# Substitutions in an antibody Fv designed against P-II

The target was the bacterial nitrogen regulatory protein P-II. The site was a largely helical surface, with hydrophobic side chains lying among charged and polar ones.

Target sequence: MNEIKLHPLKKLEIILQGEHREFATDLLDRAGVKGYTIIGNLSGKGAHGMYEGHLMFNEDDVLIMIIAAVPPSLFDSLLEGFLPFFEAHSGVILVSDIQVGRLVKFMG

Starting heavy and light variable domains: VH: QVQLVQSGAEVKKPGASVKVSCKASGYTFTESYMHWVRQAPGQGLEWMGWIYPKDAITNYTQMFQGRVTMTRDTSISTAYMEVSRLRSDDTAVYYCARDPRSRRTGEYTFVWGKGTTVTVSS VL: QSALTQPPSASGSPGQSVTISCTGTSSNIGGYGAVSWYQQHPGKAPKLMIYEVSERASGVPDRFSGSKSGNTASLTVSGLQAEDEADYYCSSWTPNGKFVFGGGTKLTVL

Co-folded model of the target and the binder:
């Protein structure tokens, strides 16, 4: 019998310029974040104007979003780790409390 | 081959500043962290901070916040570390050390410079 | 401030094995596991011996091995030789993007 078990986590949505992707993912990796998803080619509006995604350009020139579901115990440290980045560059971390479902199999 | 060449020894008076350079070769300078680590005579290693040279993001240990500035010049692959308002207990050997990103293995080369002796005396 | 605790000294006779511990917390050693070990001879710069808990750096003999359990990492030097007499440091990244060293262990070969 299979079921989905819900786990309470913090969702981070980290929006930054694509040229900083490797720095951001390395910071997550070194913090022990087990996985994340990256959405590219974003368009939007920031304090300093509009951004547009272009399929013909490398991701360095456009906004990306990095999505990670992290244990609450890691959350404050992750925010502290990103502070120097956001002091130097524009971007935002959106935070929400979520429940994450994983398939749980019963061994008969 | 990764190589880090540091500037020469310095003698300073209390209250002065010192700026140590670290010229890198043998790797893509902008794609690795550069740590600065000091070691007072007879003491252990003390991490001061790192710079990520691509965009000059820095992270300093709390004790050095406000006294340390780490910078770089990517055109000559050189990192710099400056300590202001020097005290006699800042006398130490100052090392730069290159830390590659953890995403690549097989040729992980955490490499240390030979150190720069800074002596602070009145 | 270092959060990693090492014994200040360790000793062994030639041919014996010595283990040096490095104890941290669940947020550094107990977490990601990117523990490294460095050897430093007097008057010299440190040298990387072990990275990612158990991986030997290039040119390091396989008598040097690393492991961890819970919040404690260990460096084991087997087949002890006179040249192994040095100071040994551990290091770890922390989740807040900082880096820490252990206090160091002076290894004496008797």
């Amino acid at each position: 019998m299979n079921e989905i078990k819900l786990h309470p986590l913090k969702k981070l949505e980290i929006i930054l310029q694509g040229e900083h992707r490797e720095f951001a993912t390395d910071l997550l990796d070194r913090a022990g974040v087990k996985g994340y998803t990256i959405i590219g080619n974003l368009s939007g509006k920031g304090a300093h104007g509009m951004y547009e995604g272009h399929l013909m350009f490398n991701e360095d020139d456009v906004l990306i979003m990095i999505i990670a579901a992290v244990p609450p115990s890691l959350f404050d440290s992750l925010l502290e780790g990103f502070l120097p980045f956001f002091e130097a560059h524009s971007g935002v971390i959106l935070v929400s409390d979520i429940q994450v479902g994983r398939l749980v199999k019963f061994m008969g | 081959q990764v190589q880090l060449v540091q500037s020469g020894a310095e003698v300073k008076k209390p209250g002065a500043s010192v700026k140590v350079s670290c010229k890198a070769s043998g790797y893509t300078f902008t794609e690795s962290y550069m740590h600065w680590v000091r070691q007072a005579p007879g003491q252990g290693l003390e991490w001061m901070g790192w710079i990520y040279p691509k965009d000059a993001i820095t992270n300093y240990t709390q004790m050095f916040q406000g006294r340390v500035t780490m910078t770089r010049d990517t055109s000559i692959s050189t990192a710099y570390m400056e300590v202001s308002r020097l005290r006699s207990d800042d006398t130490a050997v100052y090392y730069c050390a290159r830390d590659p990103r953890s995403r690549r293995t097989g040729e992980y080369t955490f490499v240390w410079g030979k150190g720069t002796t800074v002596t602070v005396s009145s | 401030q270092s959060a990693l605790t090492q014994p200040p000294s360790a000793s062994g006779s030639p041919g014996q094995s010595v283990t040096i511990s490095c104890t941290g917390t669940s947020s550094n050693i107990g977490g990601y596991g990117a523990v490294s070990w460095y050897q430093q001879h007097p008057g010299k710069a440190p040298k990387l011996m072990i990275y990612e808990v158990s991986e030997r750096a290039s040119g390091v003999p396989d008598r040097f091995s690393g492991s961890k359990s819970g919040n404690t990492a260990s460096l084991t030097v087997s087949g002890l030789q006179a040249e192994d007499e040095a100071d040994y440091y551990c290091s770890s990244w922390t989740p807040n993007g900082k880096f820490v060293f252990g206090g160091g262990t002076k290894l004496t070969v008797l």

Numbering runs sequentially along each chain rather than following an antibody scheme. All structures and changes in binding were computed, not measured. Each step altered the template, the best design up to that point, and was compared with it.

## Step 1: heavy S102P

Heavy S102, in CDR-H3, only grazed target D26, D29 and R30. Relative to the template, S102P was predicted to bind about the same, and it was not kept. The proline remained in marginal contact with D26 alone, suggesting that the serine had contributed little.

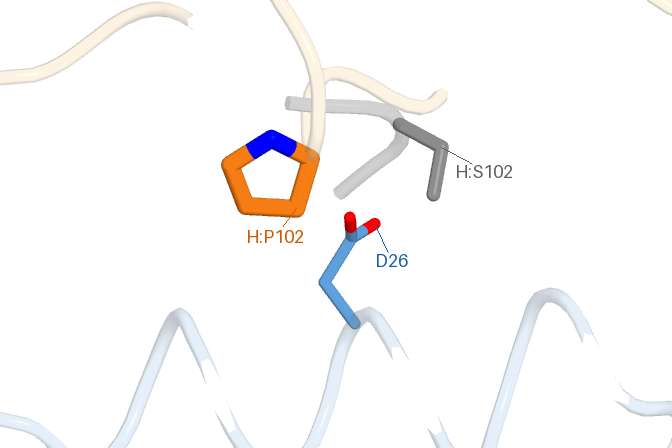
Heavy S102P beside target D26, with the old binder laid onto the new pose, the old side chain gray, the new one orange and target residues blue. In every panel, a dashed line is a polar contact in that particular model; a bond that most other predictions lack is treated as absent in the text.

## Step 2: heavy Y33D

Heavy Y33, in CDR-H1, hydrogen-bonded to target D26 and packed against D26 and R30. Modeling suggested that the binder lost affinity upon Y33D, so the template stood.

The aspartate formed a salt bridge with R30, but heavy D99 lost its own, and heavy W50 and Y52 came away from target F23. Heavy R101 paired with D26 while nearing the like-charged R30. One ion pair had apparently displaced another, at the cost of aromatic packing.

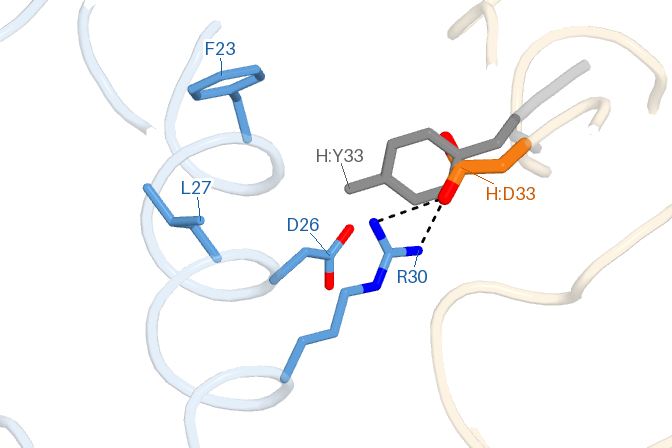
Heavy Y33D with target F23, D26, L27 and R30.

## Step 3: heavy D55K

Heavy D55, in CDR-H2, packed against and hydrogen-bonded to target H20 and H89. As a result of D55K, predicted affinity decreased, and the aspartate was retained.

The lysine kept the packing and formed a salt bridge with target E19, while heavy S102 gained a hydrogen bond to D26. However, both histidine hydrogen bonds disappeared, as did heavy K54's bond to the E19 backbone and heavy I57's packing on P84. A short acceptor probably suited the histidines better than a long cation.

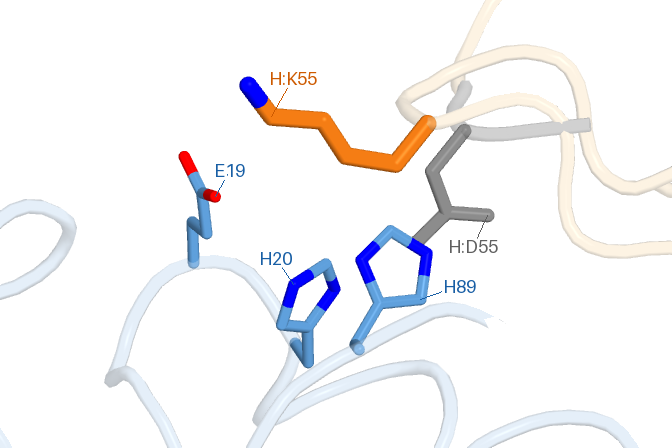
Heavy D55K with target E19, H20 and H89.

## Step 4: light N96K

Light N96, in CDR-L3, lay against target S77 and E80 and hydrogen-bonded to E80. The N96K variant was expected to bind about as well as the template and was not adopted. Lysine preserved the packing and exchanged the hydrogen bond for a salt bridge. Ion pairs exposed to water often add little, which may explain the even trade.

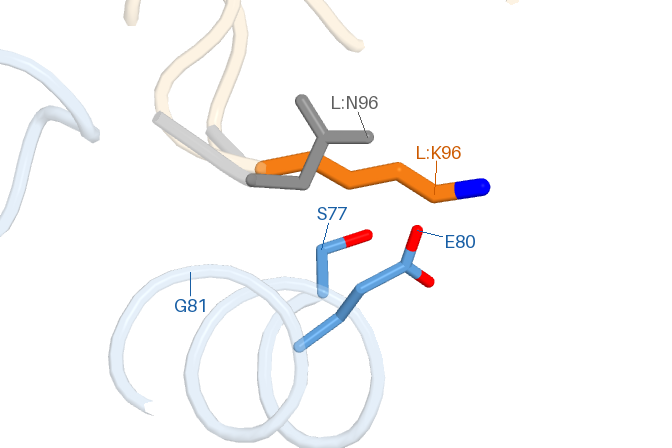
Light N96K with target S77, E80 and G81.

## Step 5: heavy P100G

Heavy P100, in CDR-H3, hydrogen-bonded through its backbone to target R30. In the model, the binder roughly retained its affinity upon P100G, leaving the template unchanged.

The glycine scarcely reached R30. Heavy Y33 lost its hydrogen bond to target D26, and heavy R101 lost its hold on E22. Heavy Y52 picked up packing on both acids and a hydrogen bond to D26, which plausibly compensated.

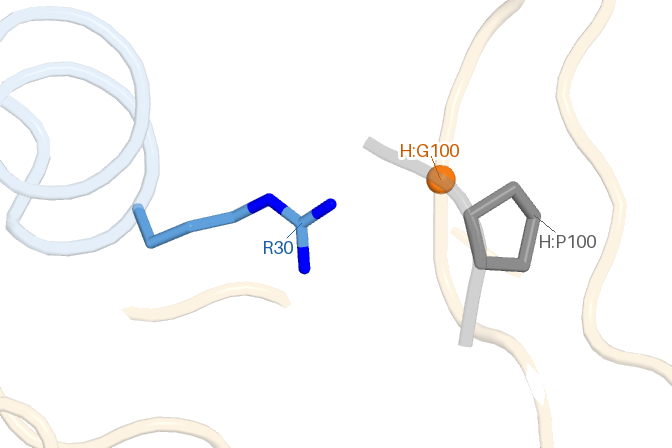
Heavy P100G with target R30.

## Step 6: heavy N59G, heavy D99P and light N96L

Heavy N59 brushed target P84, heavy D99 formed a salt bridge with R30, and light N96 contacted S77 and E80. With N59G, D99P and N96L together, predicted affinity fell sharply, and the set was discarded. No reliable pose emerged. The substitutions removed polar partners for both R30 and E80, but this step could not apportion the loss.

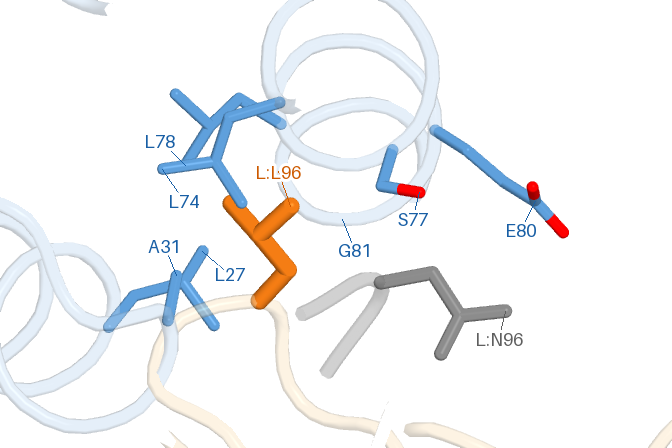
Light N96L, laid onto the template's pose, with target L27, A31, L74, S77, L78, E80 and G81.

## Step 7: heavy Y52W, heavy I57L and light N96L

In CDR-H2, heavy Y52 packed on target F23, and heavy I57 on F23, P84, F85 and H89. Light N96 hydrogen-bonded to E80. Relative to the template, the combination of Y52W, I57L and N96L was predicted to bind far worse, and it was dropped.

The model could not place the binder with confidence. Altered shapes around F23 or the missing donor for E80 could each have mattered.

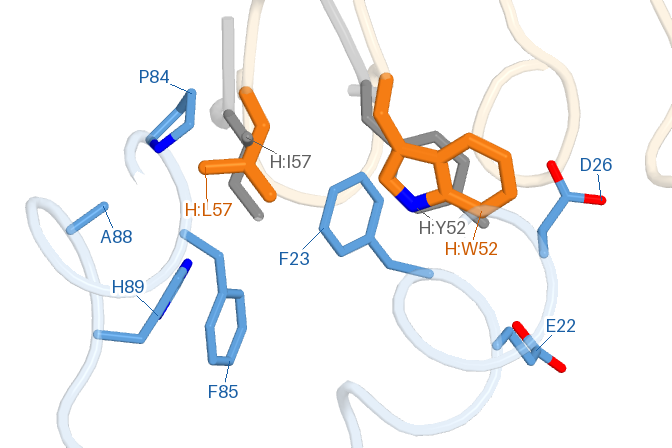
Heavy I57L and Y52W with target E22, F23, D26, P84, F85, A88 and H89.

## Step 8: heavy D99P

Heavy D99, at the base of CDR-H3, paired with target R30. Modeling indicated a large loss of affinity upon D99P alone, so the aspartate stayed.

There was no dependable pose to inspect. Proline removes the charge and constrains the backbone, and either effect could have disrupted the fit around R30. This substitution alone could have accounted for step 6, although its companions there were not thereby shown to be harmless.

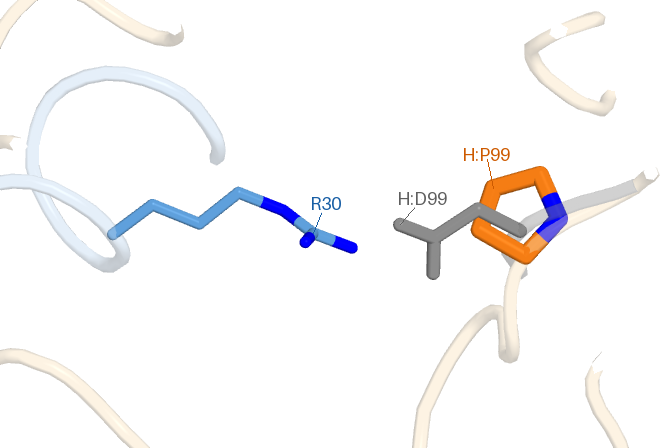
Heavy D99P, laid onto the template's pose, with target R30.

## Step 9: heavy N59V, heavy R101S and light P95E

Heavy N59 lay at the edge of target P84. Heavy R101 packed on E22 and D26 and formed a salt bridge with E22, while light P95 rested on A31 and L74. As a result of N59V, R101S and P95E, computed affinity decreased greatly, and none was carried forward.

The binding geometry was uncertain. Removing a cation from an acidic patch and placing a carboxylate against nonpolar residues were both plausible causes, but neither was isolated.

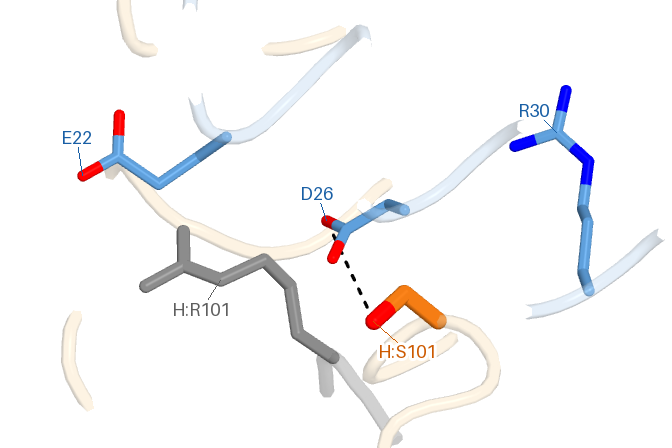
Heavy R101S with target E22, D26 and R30.

## Step 10: light N96W

Light N96 packed on target S77 and E80, with a hydrogen bond to the latter. Compared with the template, N96W was expected to bind much more weakly and was rejected. No trustworthy pose was obtained. Since lysine had been tolerated, the position seemed to accept a flexible polar side chain but not a broad, rigid ring.

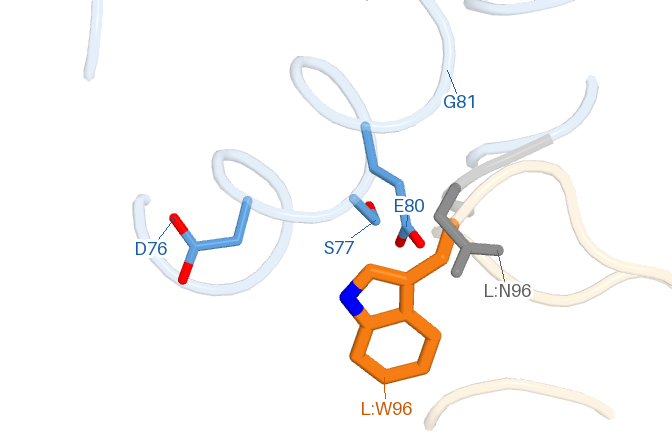
Light N96W with target D76, S77, E80 and G81.

## Step 11: heavy I57F

Heavy I57 sat against target F23, P84, F85 and H89. Modeling suggested that the binder lost much of its affinity upon I57F, and the template was kept. The variant had no well-defined pose. Phenylalanine is also hydrophobic, so the likely problem was its size and shape among the target's rings.

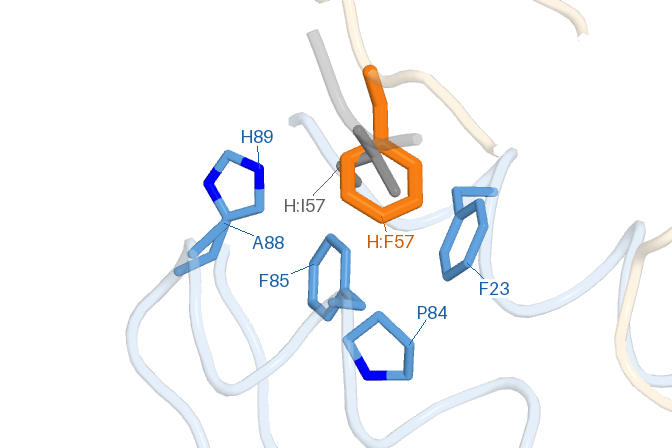
Heavy I57F with target F23, P84, F85, A88 and H89.

## Step 12: heavy Y52R, I57V and D99S

Heavy Y52 and I57 both packed on target F23, with I57 also reaching P84, F85 and H89, and heavy D99 paired with R30. Under Y52R, I57V and D99S, predicted affinity dropped steeply, so the set was not kept.

The model found no convincing arrangement of the complex. Losing an aromatic partner for F23 and the counter-charge for R30 may have been costly, though the three effects could not be separated.

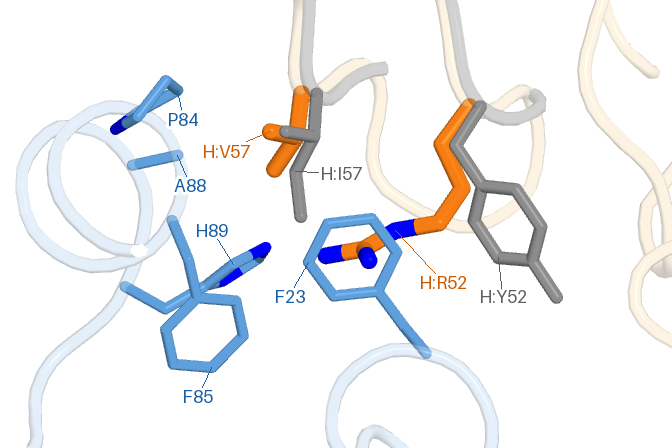
Heavy I57V and Y52R, laid onto the template's pose, with target F23, P84, F85, A88 and H89.

## Step 13: heavy M34I

Heavy M34, in CDR-H1, made no consistent contact with the target. Relative to the template, M34I was predicted to bind better, and the variant became the new template.

The isoleucine also stayed clear of the target, and the only change at the interface was that heavy I57 stopped packing on H89. The contacts did not explain the gain. This position usually points into the antibody core, so better support of the loop was one possibility.

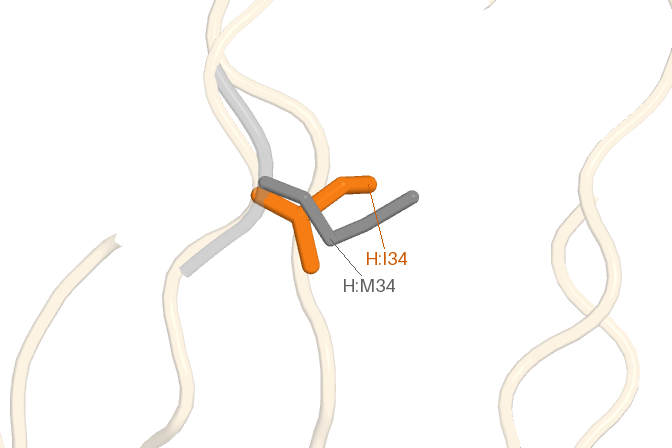
Heavy M34I, with no target residue close enough to be drawn.

## Step 14: heavy P100Y

Heavy P100 made a backbone hydrogen bond to target R30. Modeling suggested that the binder gained affinity upon P100Y, which joined M34I in the template.

The tyrosine made only glancing contact with R30. Elsewhere, heavy K54 gained a salt bridge with target E22, and heavy R101 stopped packing on that residue. Heavy D55 exchanged its earlier H89 contacts for a hydrogen bond involving the backbone. The benefit was probably indirect, through a resettling of the loops that glycine had not produced.

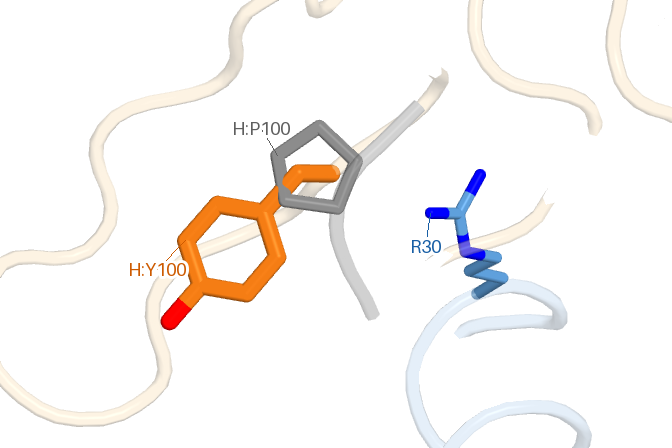
Heavy P100Y with target R30.

## Step 15: heavy A56N, I57V and S102D

Heavy A56 and S102 had no steady target contacts in this template. Heavy I57 packed on target F23, P84, F85 and, less consistently, H89. As a result of A56N, I57V and S102D, predicted affinity increased, and all three were carried forward.

The asparagine just reached target A88, the valine kept the packing on F23, P84 and F85, and the aspartate made no lasting contact. These small changes did not clearly explain the gain, and no single substitution could be credited. Valine's presence here suggested that it had not been the main liability in step 12.

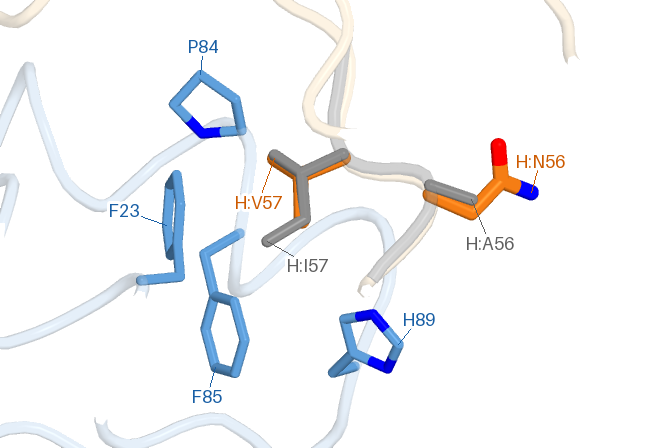
Heavy I57V and A56N with target F23, P84, F85 and H89.

## The resulting design

The best design overall carried heavy M34I, A56N, I57V, P100Y and S102D, with the light chain unchanged. It was predicted to bind far better than the starting design, and its interface was modeled with confidence.

Final sequences: VH: QVQLVQSGAEVKKPGASVKVSCKASGYTFTESYIHWVRQAPGQGLEWMGWIYPKDNVTNYTQMFQGRVTMTRDTSISTAYMEVSRLRSDDTAVYYCARDYRDRRTGEYTFVWGKGTTVTVSS VL: QSALTQPPSASGSPGQSVTISCTGTSSNIGGYGAVSWYQQHPGKAPKLMIYEVSERASGVPDRFSGSKSGNTASLTVSGLQAEDEADYYCSSWTPNGKFVFGGGTKLTVL

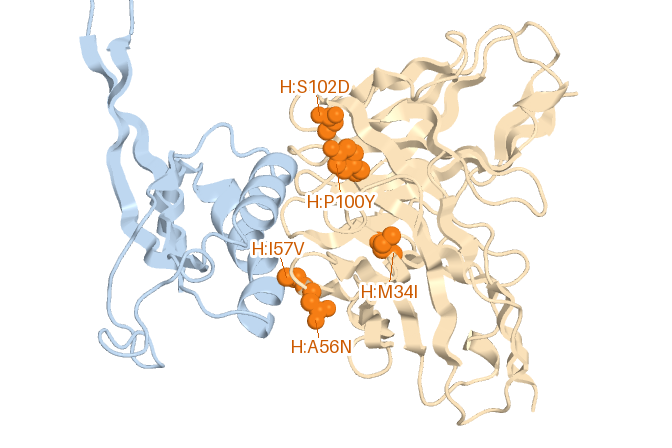
The whole final complex, with the target pale blue, the binder pale orange and the side chains that differ from the start as orange spheres.

## What the predictions favored against P-II

The predictions favored aromatic side chains at heavy 33, 50 and 52 around target F23, with a compact, branched aliphatic residue at heavy 57 against F23, P84 and F85. Target R30 was held by the aspartate at heavy 99 and by packing from heavy Y33 and light W93, while Y33 also hydrogen-bonded to D26.

Around this center, the best design matched the target's acids with cations: heavy K54 for E22, and heavy R101 and R103 for D29. A short acceptor at heavy 55 suited target H20 and H89. Light P95 covered target A31 and L74, and either asparagine or lysine at light 96 served E80.

The models disfavored large rings at heavy 57 and light 96, proline at heavy 99, and trading heavy Y33 or D55 for a new salt bridge. They favored keeping those established contacts while adjusting nearby residues that had little direct contact with the target, as with isoleucine at heavy 34 and tyrosine at heavy 100.